# A helical minibinder against an Archaeoglobus SCP2 domain

## The starting complex

The starting design is a 71-residue helical minibinder directed at the SCP2 sterol-binding domain-containing protein from Archaeoglobus. All structures here are models, and every gain, loss or lack of change is estimated by computation rather than measured.

Target sequence: MQVEYSRDELGFATILGKILEEKLRDGKKEEIARRINGSVTVECRDLKMSATITFKGDRVVVENGSGGKYLISADLQTLNGLTFGKIGLLGTVKLVIKGRLKIKGMTFAMKFRKLLG

Starting binder: SREEAQRLVIKHVGLALVDIAVVESSPALAGWAKRQIRKHLRIIEENAEEAGPEYEKAGREVRAAAEKVLN

The two are predicted to dock like this:
Amino acid sequence: MQVEYSRDELGFATILGKILEEKLRDGKKEEIARRINGSVTVECRDLKMSATITFKGDRVVVENGSGGKYLISADLQTLNGLTFGKIGLLGTVKLVIKGRLKIKGMTFAMKFRKLLG
Amino acid sequence: SREEAQRLVIKHVGLALVDIAVVESSPALAGWAKRQIRKHLRIIEENAEEAGPEYEKAGREVRAAAEKVLN
């Protein structure tokens, strides 16, 4: 699956795009991504950076900035743990309850978590 | 300008910290992320003197953190 991201090879969208590109080499994860609809902003609160991932069926686009339909917002450490499978479902729920992780669009977030994890 | 140098240092310090986290968490992406860190450090260090002493200090701290994962 093609992942398109900023030609700004040193931006936040570049890092997220590279991570997604690597994960989508797995055919099962590619299948999950094809069935996701919408866009999500990933916001790193402590570094004040954000990028938006848009799922278009046959490709994924990652751009710097906000404005996605859905939101995942946390500090860098939390985002890293979620992205690389270090935080399970129970841990994710605890982080939301504690206010360390903000999610807008829980159904989308659960599908997106399967893609990352 | 001094203001542009300051913005560049802040931006690339942040991005280097993200890439350090990637090196620590992803063997598959570690090589790529290390190359990204080195590019960010170059930009930081090229602009830190113009940006000022506080920014030079931030650059040294990020380099120290980066060295823990680059070796």
């Amino acid at each position: 699956m093609q992942v398109e991201y900023s030609r700004d090879e040193l931006g936040f969208a570049t890092i997220l795009g590279k991570i997604l590109e690597e994960k989508l080499r797995d055919g099962k994860k590619e299948e999950i991504a094809r069935r996701i609809n919408g866009s999500v902003t990933v916001e790193c609160r402590d570094l004040k950076m954000s990028a938006t991932i848009t799922f278009k069926g046959d490709r994924v686009v990652v751009e710097n900035g906000s404005g996605g339909k859905y939101l995942i917002s946390a500090d860098l450490q939390t985002l890293n743990g979620l992205t690389f499978g270090k935080i399970g479902l129970l841990g994710t729920v605890k982080l939301v309850i504690k206010g360390r992780l903000k999610i807008k669009g829980m159904t989308f977030a659960m599908k997106f978590r399967k893609l990352l994890g | 300008s001094r203001e542009e140098a300051q913005r560049l240092v802040i931006k690339h310090v942040g991005l280097a910290l993200v890439d350090i986290a990637v090196v620590e968490s992803s063997p598959a992406l570690a090589g790529w992320a290390k190359r990204q860190i080195r590019k960010h450090l170059r930009i930081i260090e090229e602009n830190a003197e113009e940006a000022g002493p506080e920014y030079e200090k931030a650059g040294r701290e990020v380099r120290a953190a980066a060295e823990k994962v680059l070796n």

Binder helix 1 runs from target Leu10, Phe12 and Met49, past Ile15 and Leu76, to Asn80, Phe84 and Lys86. After a short loop, helix 2 returns along target Glu22, Ile19, Lys18 and Ile15 to Leu10. Each round is compared with the baseline, the best design up to that point. Below, residues belong to the binder unless identified as the target's.

## Helix 1 beside target Leu47 and Met49

Round 1 places asparagine at Gly14, which only grazes target Leu47 and Met49. Predicted affinity is far higher, and the variant becomes the baseline. Asn14 rests against both residues and hydrogen-bonds to the backbone of target Leu47. Its amide probably fills space that glycine leaves empty while also finding a polar partner.

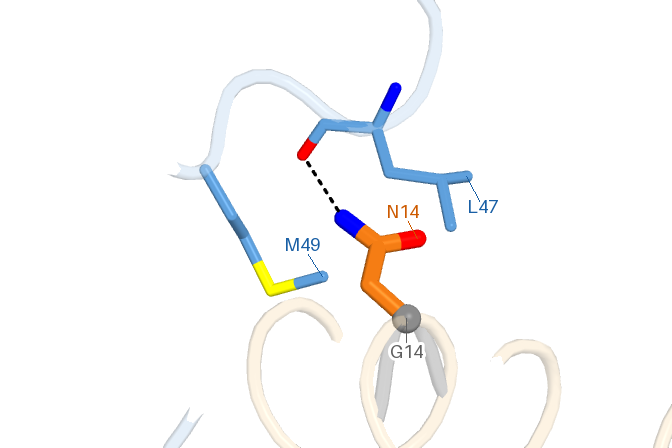
Asparagine in place of Gly14 beside target Leu47 and Met49, with the old residue in gray, the new in orange and the target in blue. Here and below, any dashes link polar atoms that lie close in one sampled model; the description keeps to bonds found in a majority of the models.

Round 2 tests alanine in place of Leu15, which sits against target Gly11, Phe12 and Met49. The design ranks far worse. Ala15 makes only glancing contact with target Leu10, Ile15 and Met49, and Val18 loses target Phe12. A methyl group appears too small for this hydrophobic site.

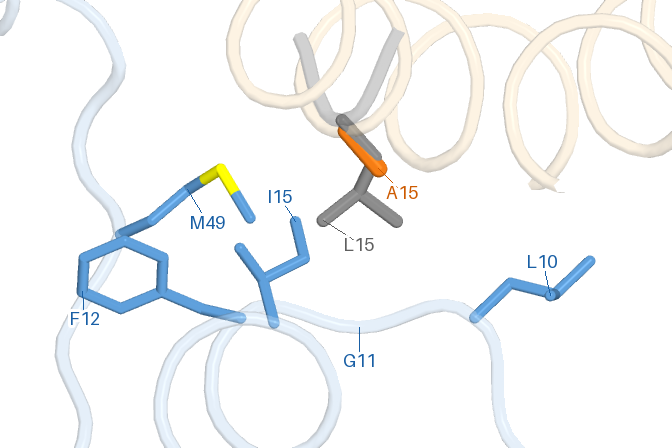
Alanine in place of Leu15, with target Leu10, Gly11, Phe12, Ile15 and Met49.

## Helix 1 and the turn into helix 2

Round 3 puts proline in place of Ala28, which touches target Glu22. The ranking is about the same, so alanine stays. Pro28 keeps the contact, and its ring is probably tolerated because the first turn of a helix needs no backbone NH for helical hydrogen bonding.

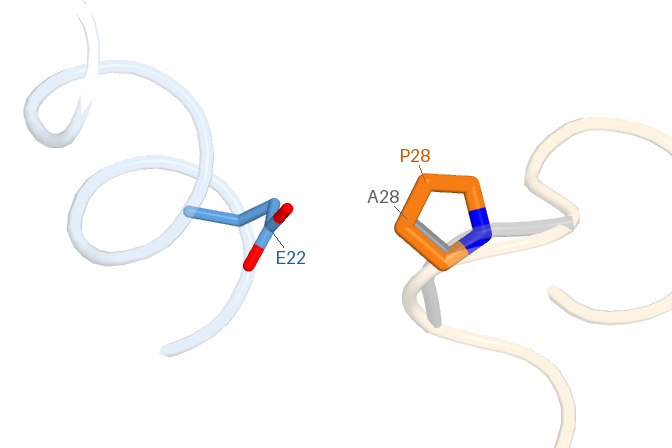
Proline in place of Ala28, next to target Glu22.

In round 4, threonine replaces Ser25, which hydrogen-bonds to target Asn80 and Lys86 and leans on Phe84. The modelled interaction gets much weaker. Thr25 still bonds to target Asn80, now packs against it too and keeps Phe84, but loses the Lys86 bond. The extra methyl may keep the hydroxyl from serving both partners.

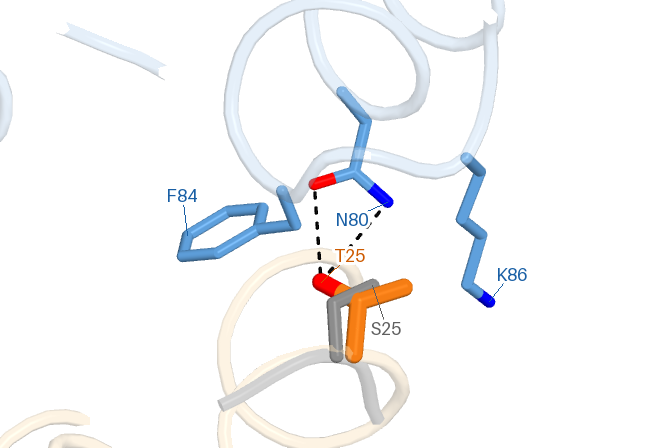
Threonine in place of Ser25, with target Asn80, Phe84 and Lys86.

Round 5 introduces threonine in place of Asn14, the residue that contacts target Met49 and bonds to the Leu47 backbone. The variant ranks far worse. No reliable binding arrangement emerges, so its contacts are unknown. The shorter, branched side chain plausibly cannot match the reach of the amide.

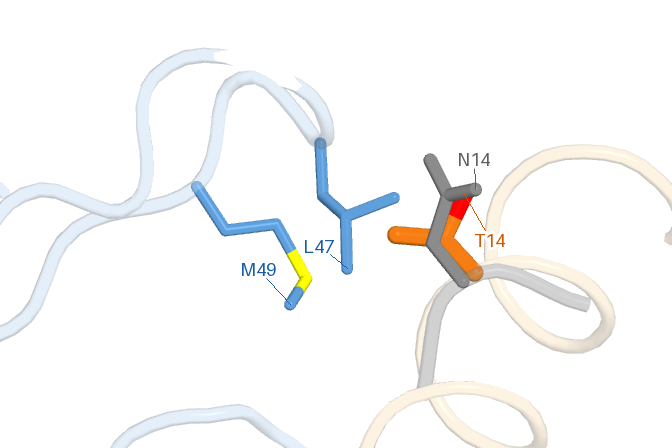
Threonine in place of Asn14, with target Leu47 and Met49.

Round 6 tries arginine in place of Ala21, which in the baseline just brushes target Leu76 and Asn80. Predicted affinity is essentially unchanged, and the mutation is not kept. Arg21 lies against target Leu76, while Val18 loses target Phe12. These changes may offset each other, and the site seems to have room for a long side chain.

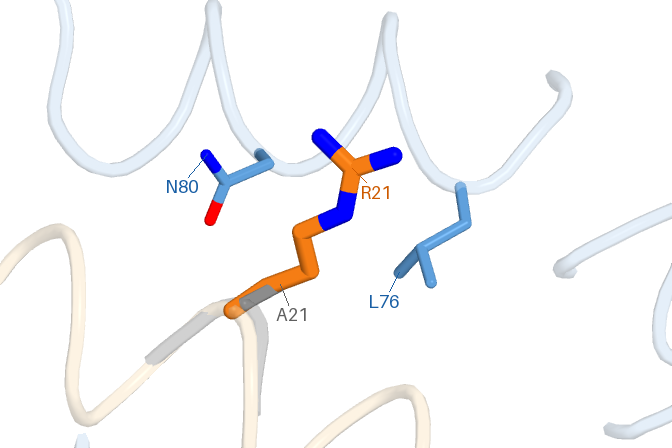
Arginine in place of Ala21, with target Leu76 and Asn80.

In round 7, alanine replaces Ser26, a loop residue resting on target Phe84. The modelled interface deteriorates. Ala26 retains that contact, so the contacts do not explain the result. Serine often caps the start of a helix, and its hydroxyl may do so for helix 2.

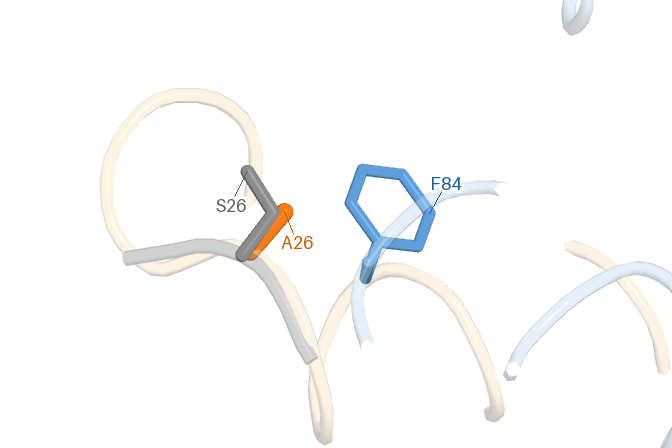
Alanine in place of Ser26, beside target Phe84.

## Helix 2 along the target helix

Round 8 combines valine in place of Ser26, histidine in place of Ala28 and aspartate in place of Trp32. The old residues touch, respectively, target Phe84, target Glu22, and target Thr14, Ile15 and Lys18. Predicted affinity is far lower. The binder sits differently, and none of the new residues holds a stable contact with the target. Trading a broad aromatic ring for a small charged group is a plausible cause, but the three effects cannot be separated.

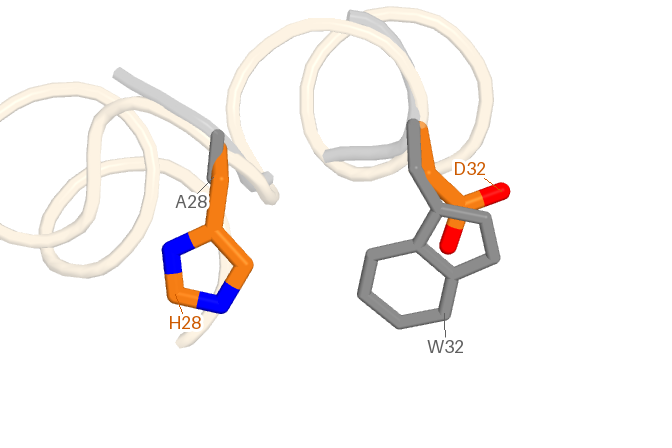
Aspartate in place of Trp32 and histidine in place of Ala28, with the baseline binder superimposed on the variant's pose and no target residues drawn.

Round 9 places phenylalanine at Leu29, which lies across target Lys18, Ile19 and Glu22. The design ranks worse. Phe29 keeps these partners and adds target Phe84, but Ala28 loses target Glu22. The bulkier ring may nudge the start of helix 2 away from the target.

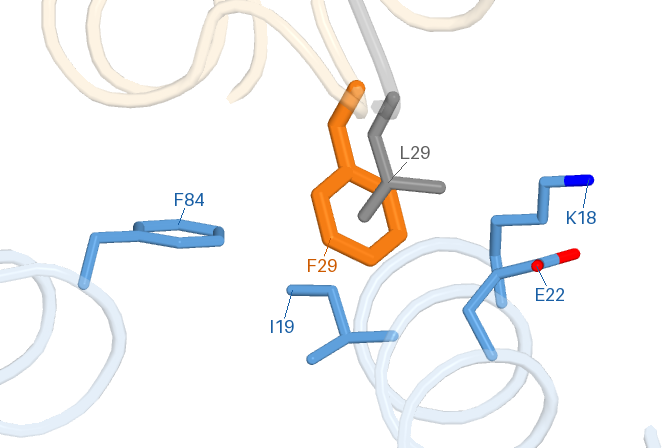
Phenylalanine in place of Leu29, with target Lys18, Ile19, Glu22 and Phe84.

## The contact faces of helices 1 and 2

Round 10 tests glutamine in place of Leu15, the contact for target Gly11, Phe12 and Met49. The modelled interaction gets far weaker, and the placement of the binder is too uncertain to assign contacts. Together with the alanine result, this suggests that the site needs both bulk and nonpolar character.

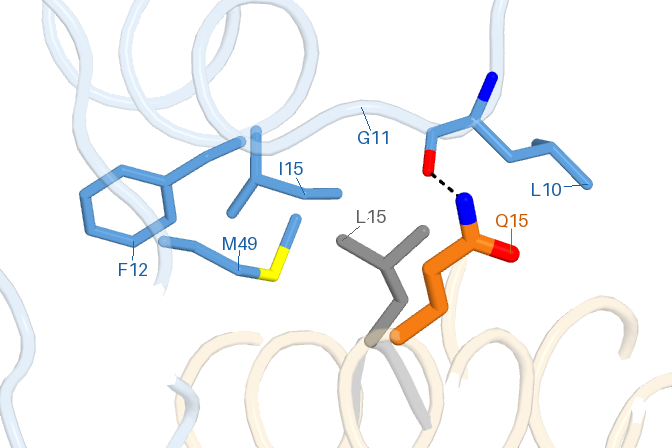
Glutamine in place of Leu15, with target Leu10, Gly11, Phe12, Ile15 and Met49.

Round 11 brings glutamine in place of Lys11, tyrosine in place of Leu17 and glycine in place of Ala21. Leu17 rests on target Leu47, while Lys11 skims target Leu10 and Ala21 skims target Leu76 and Asn80. The ranking hardly moves, and the baseline stands. Gln11 has no lasting contact, Tyr17 grazes target Leu76, and Gly21 grazes target Asn80. These positions appear permissive, although opposing effects could cancel.

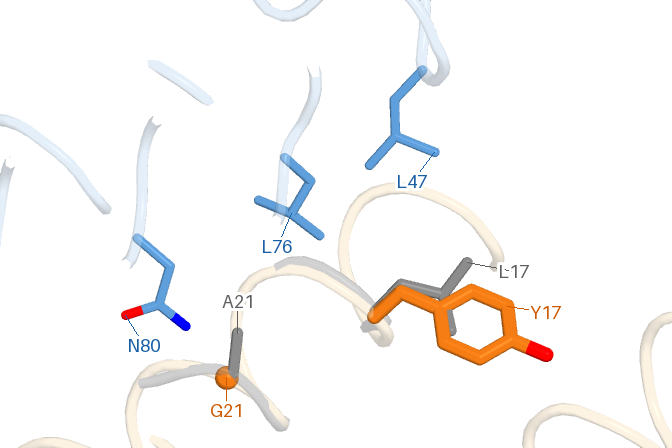
Tyrosine in place of Leu17 and glycine in place of Ala21, with target Leu47, Leu76 and Asn80.

In round 12, leucine replaces Asp19, which lies against target Ile15. The modelled interface improves, and this design becomes the baseline. Leu19 keeps the same partner, while His12 loses target Leu10 and Trp32 loses target Thr14. The gain probably comes from chemistry, since leucine suits an isoleucine neighbor and avoids the cost of shielding a carboxylate from water.

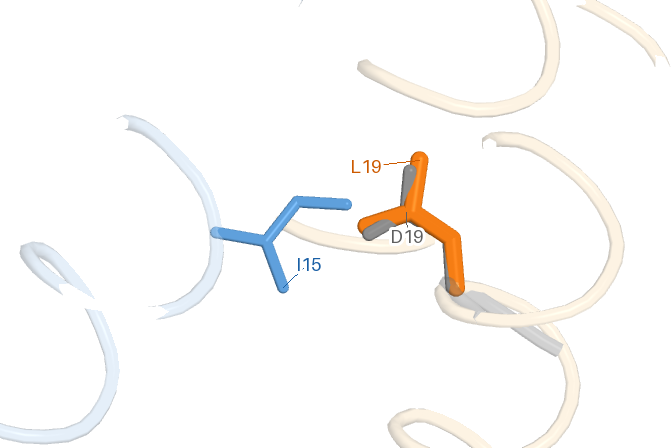
Leucine in place of Asp19, against target Ile15.

Round 13 puts glutamine in place of Leu29, which spans target Lys18, Ile19 and Glu22. The variant ranks far worse. Gln29 keeps the two charged partners but loses target Ile19. With the phenylalanine result, this points to a site that prefers a nonpolar side chain of moderate size.

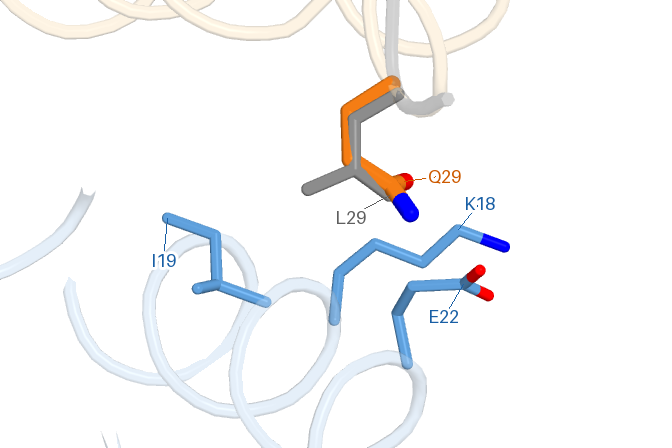
Glutamine in place of Leu29, with target Lys18, Ile19 and Glu22.

Round 14 tries methionine in place of Leu15, again at target Gly11, Phe12 and Met49. Predicted affinity is lower. Met15 keeps all three partners and adds target Ile15, so lost contacts are not the explanation. Methionine supplies the nonpolar bulk that alanine and glutamine lack, but its flexible chain may fit less snugly than branched leucine.

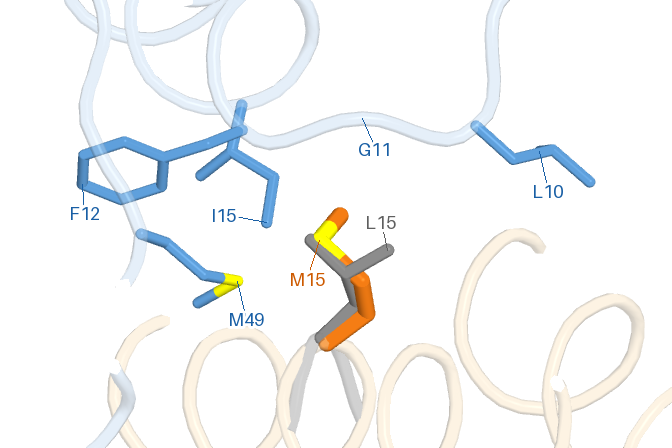
Methionine in place of Leu15, with target Leu10, Gly11, Phe12, Ile15 and Met49.

## The outer surface and helix 2

Round 15 combines glutamate in place of Lys11, aspartate in place of Pro27 and lysine in place of Ala65, on helix 3. Lys11 lightly touches target Leu10, and the other two have no regular target contact. The design ranks better, and all three mutations enter the baseline. None of the new residues stays in contact with the target, so the contacts offer no explanation. Surface charge or helix stability may be involved, but no single mutation can be credited.

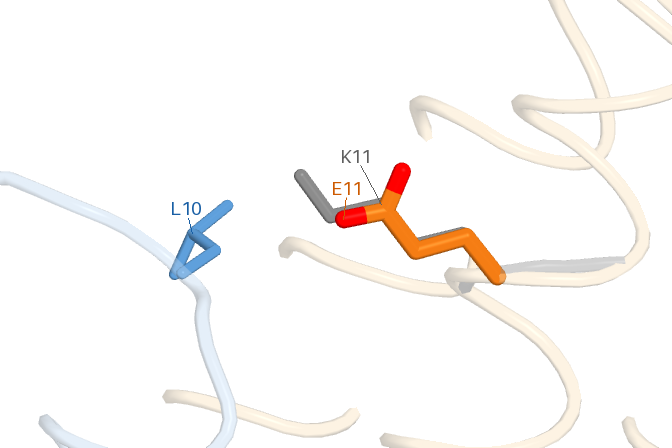
Glutamate in place of Lys11, with target Leu10.

Round 16 introduces phenylalanine in place of Trp32, aspartate in place of Gln36 and glutamate in place of Ile43. Trp32 covers target Ile15 and Lys18, Gln36 brushes target Glu9, Leu10 and Thr14, and Ile43 brushes target Leu10. The modelled interface deteriorates sharply. Phe32 keeps only target Lys18, Asp36 grazes target Glu9 and Leu10, and Glu43 has no stable contact. Ser25 also loses its bond to target Lys86. Both the smaller ring and the added negative charge near target Glu9 could contribute, and their effects are not isolated.

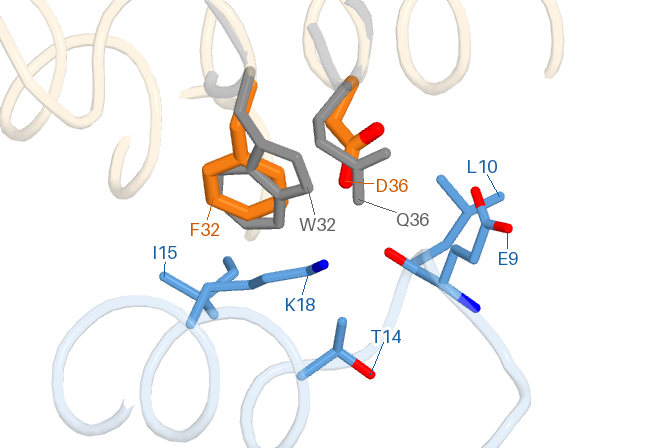
Phenylalanine in place of Trp32 and aspartate in place of Gln36, with target Glu9, Leu10, Thr14, Ile15 and Lys18.

## The resulting complex

The best design overall comes from round 15 and carries Glu11, Asn14, Leu19, Asp27 and Lys65. It ranks far better than the start, and its interface is predicted with confidence.

Final binder: SREEAQRLVIEHVNLALVLIAVVESSDALAGWAKRQIRKHLRIIEENAEEAGPEYEKAGREVRAKAEKVLN

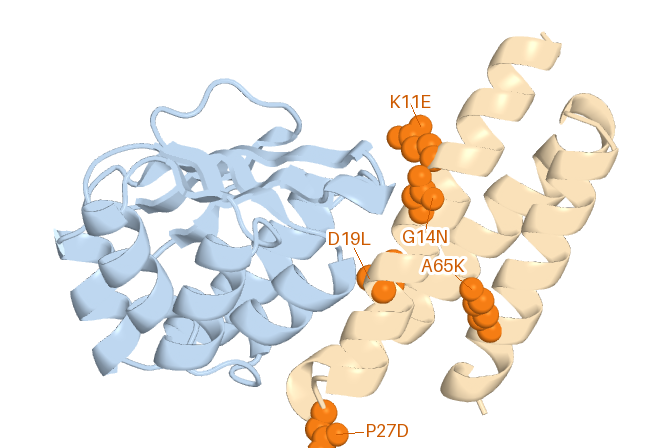
The whole final complex, with the target in pale blue, the binder in pale orange and side chains that differ from the start as orange spheres.

## What the target wants from a binder

The predictions favor a nonpolar core flanked by two precise polar contacts. The core has leucine at binder position 15 against target Gly11, Phe12 and Met49, at 19 against target Ile15, and at 29 against target Ile19 and its neighbors. On one side, Asn14 bonds to the backbone of target Leu47. On the other, Ser25 bonds to target Asn80 and Lys86.

Serine is also preferred to alanine at position 26. Trp32 looks worth keeping over target Ile15 and Lys18, although it is only ever changed alongside other residues. Val18 and Val22 add nonpolar contacts but are untested. Positions 21 and 28 accept the replacements tried in the neutral rounds, and 11 and 17 may be similarly tolerant.

The predictions disfavor small or polar residues at 15, glutamine at 29, aspartate at 19, glycine at 14, and threonine at either 14 or 25. Methionine at 15 and phenylalanine at 29 both reach an additional target residue yet rank worse, so the models appear to reward a well-matched shape more than extra contact.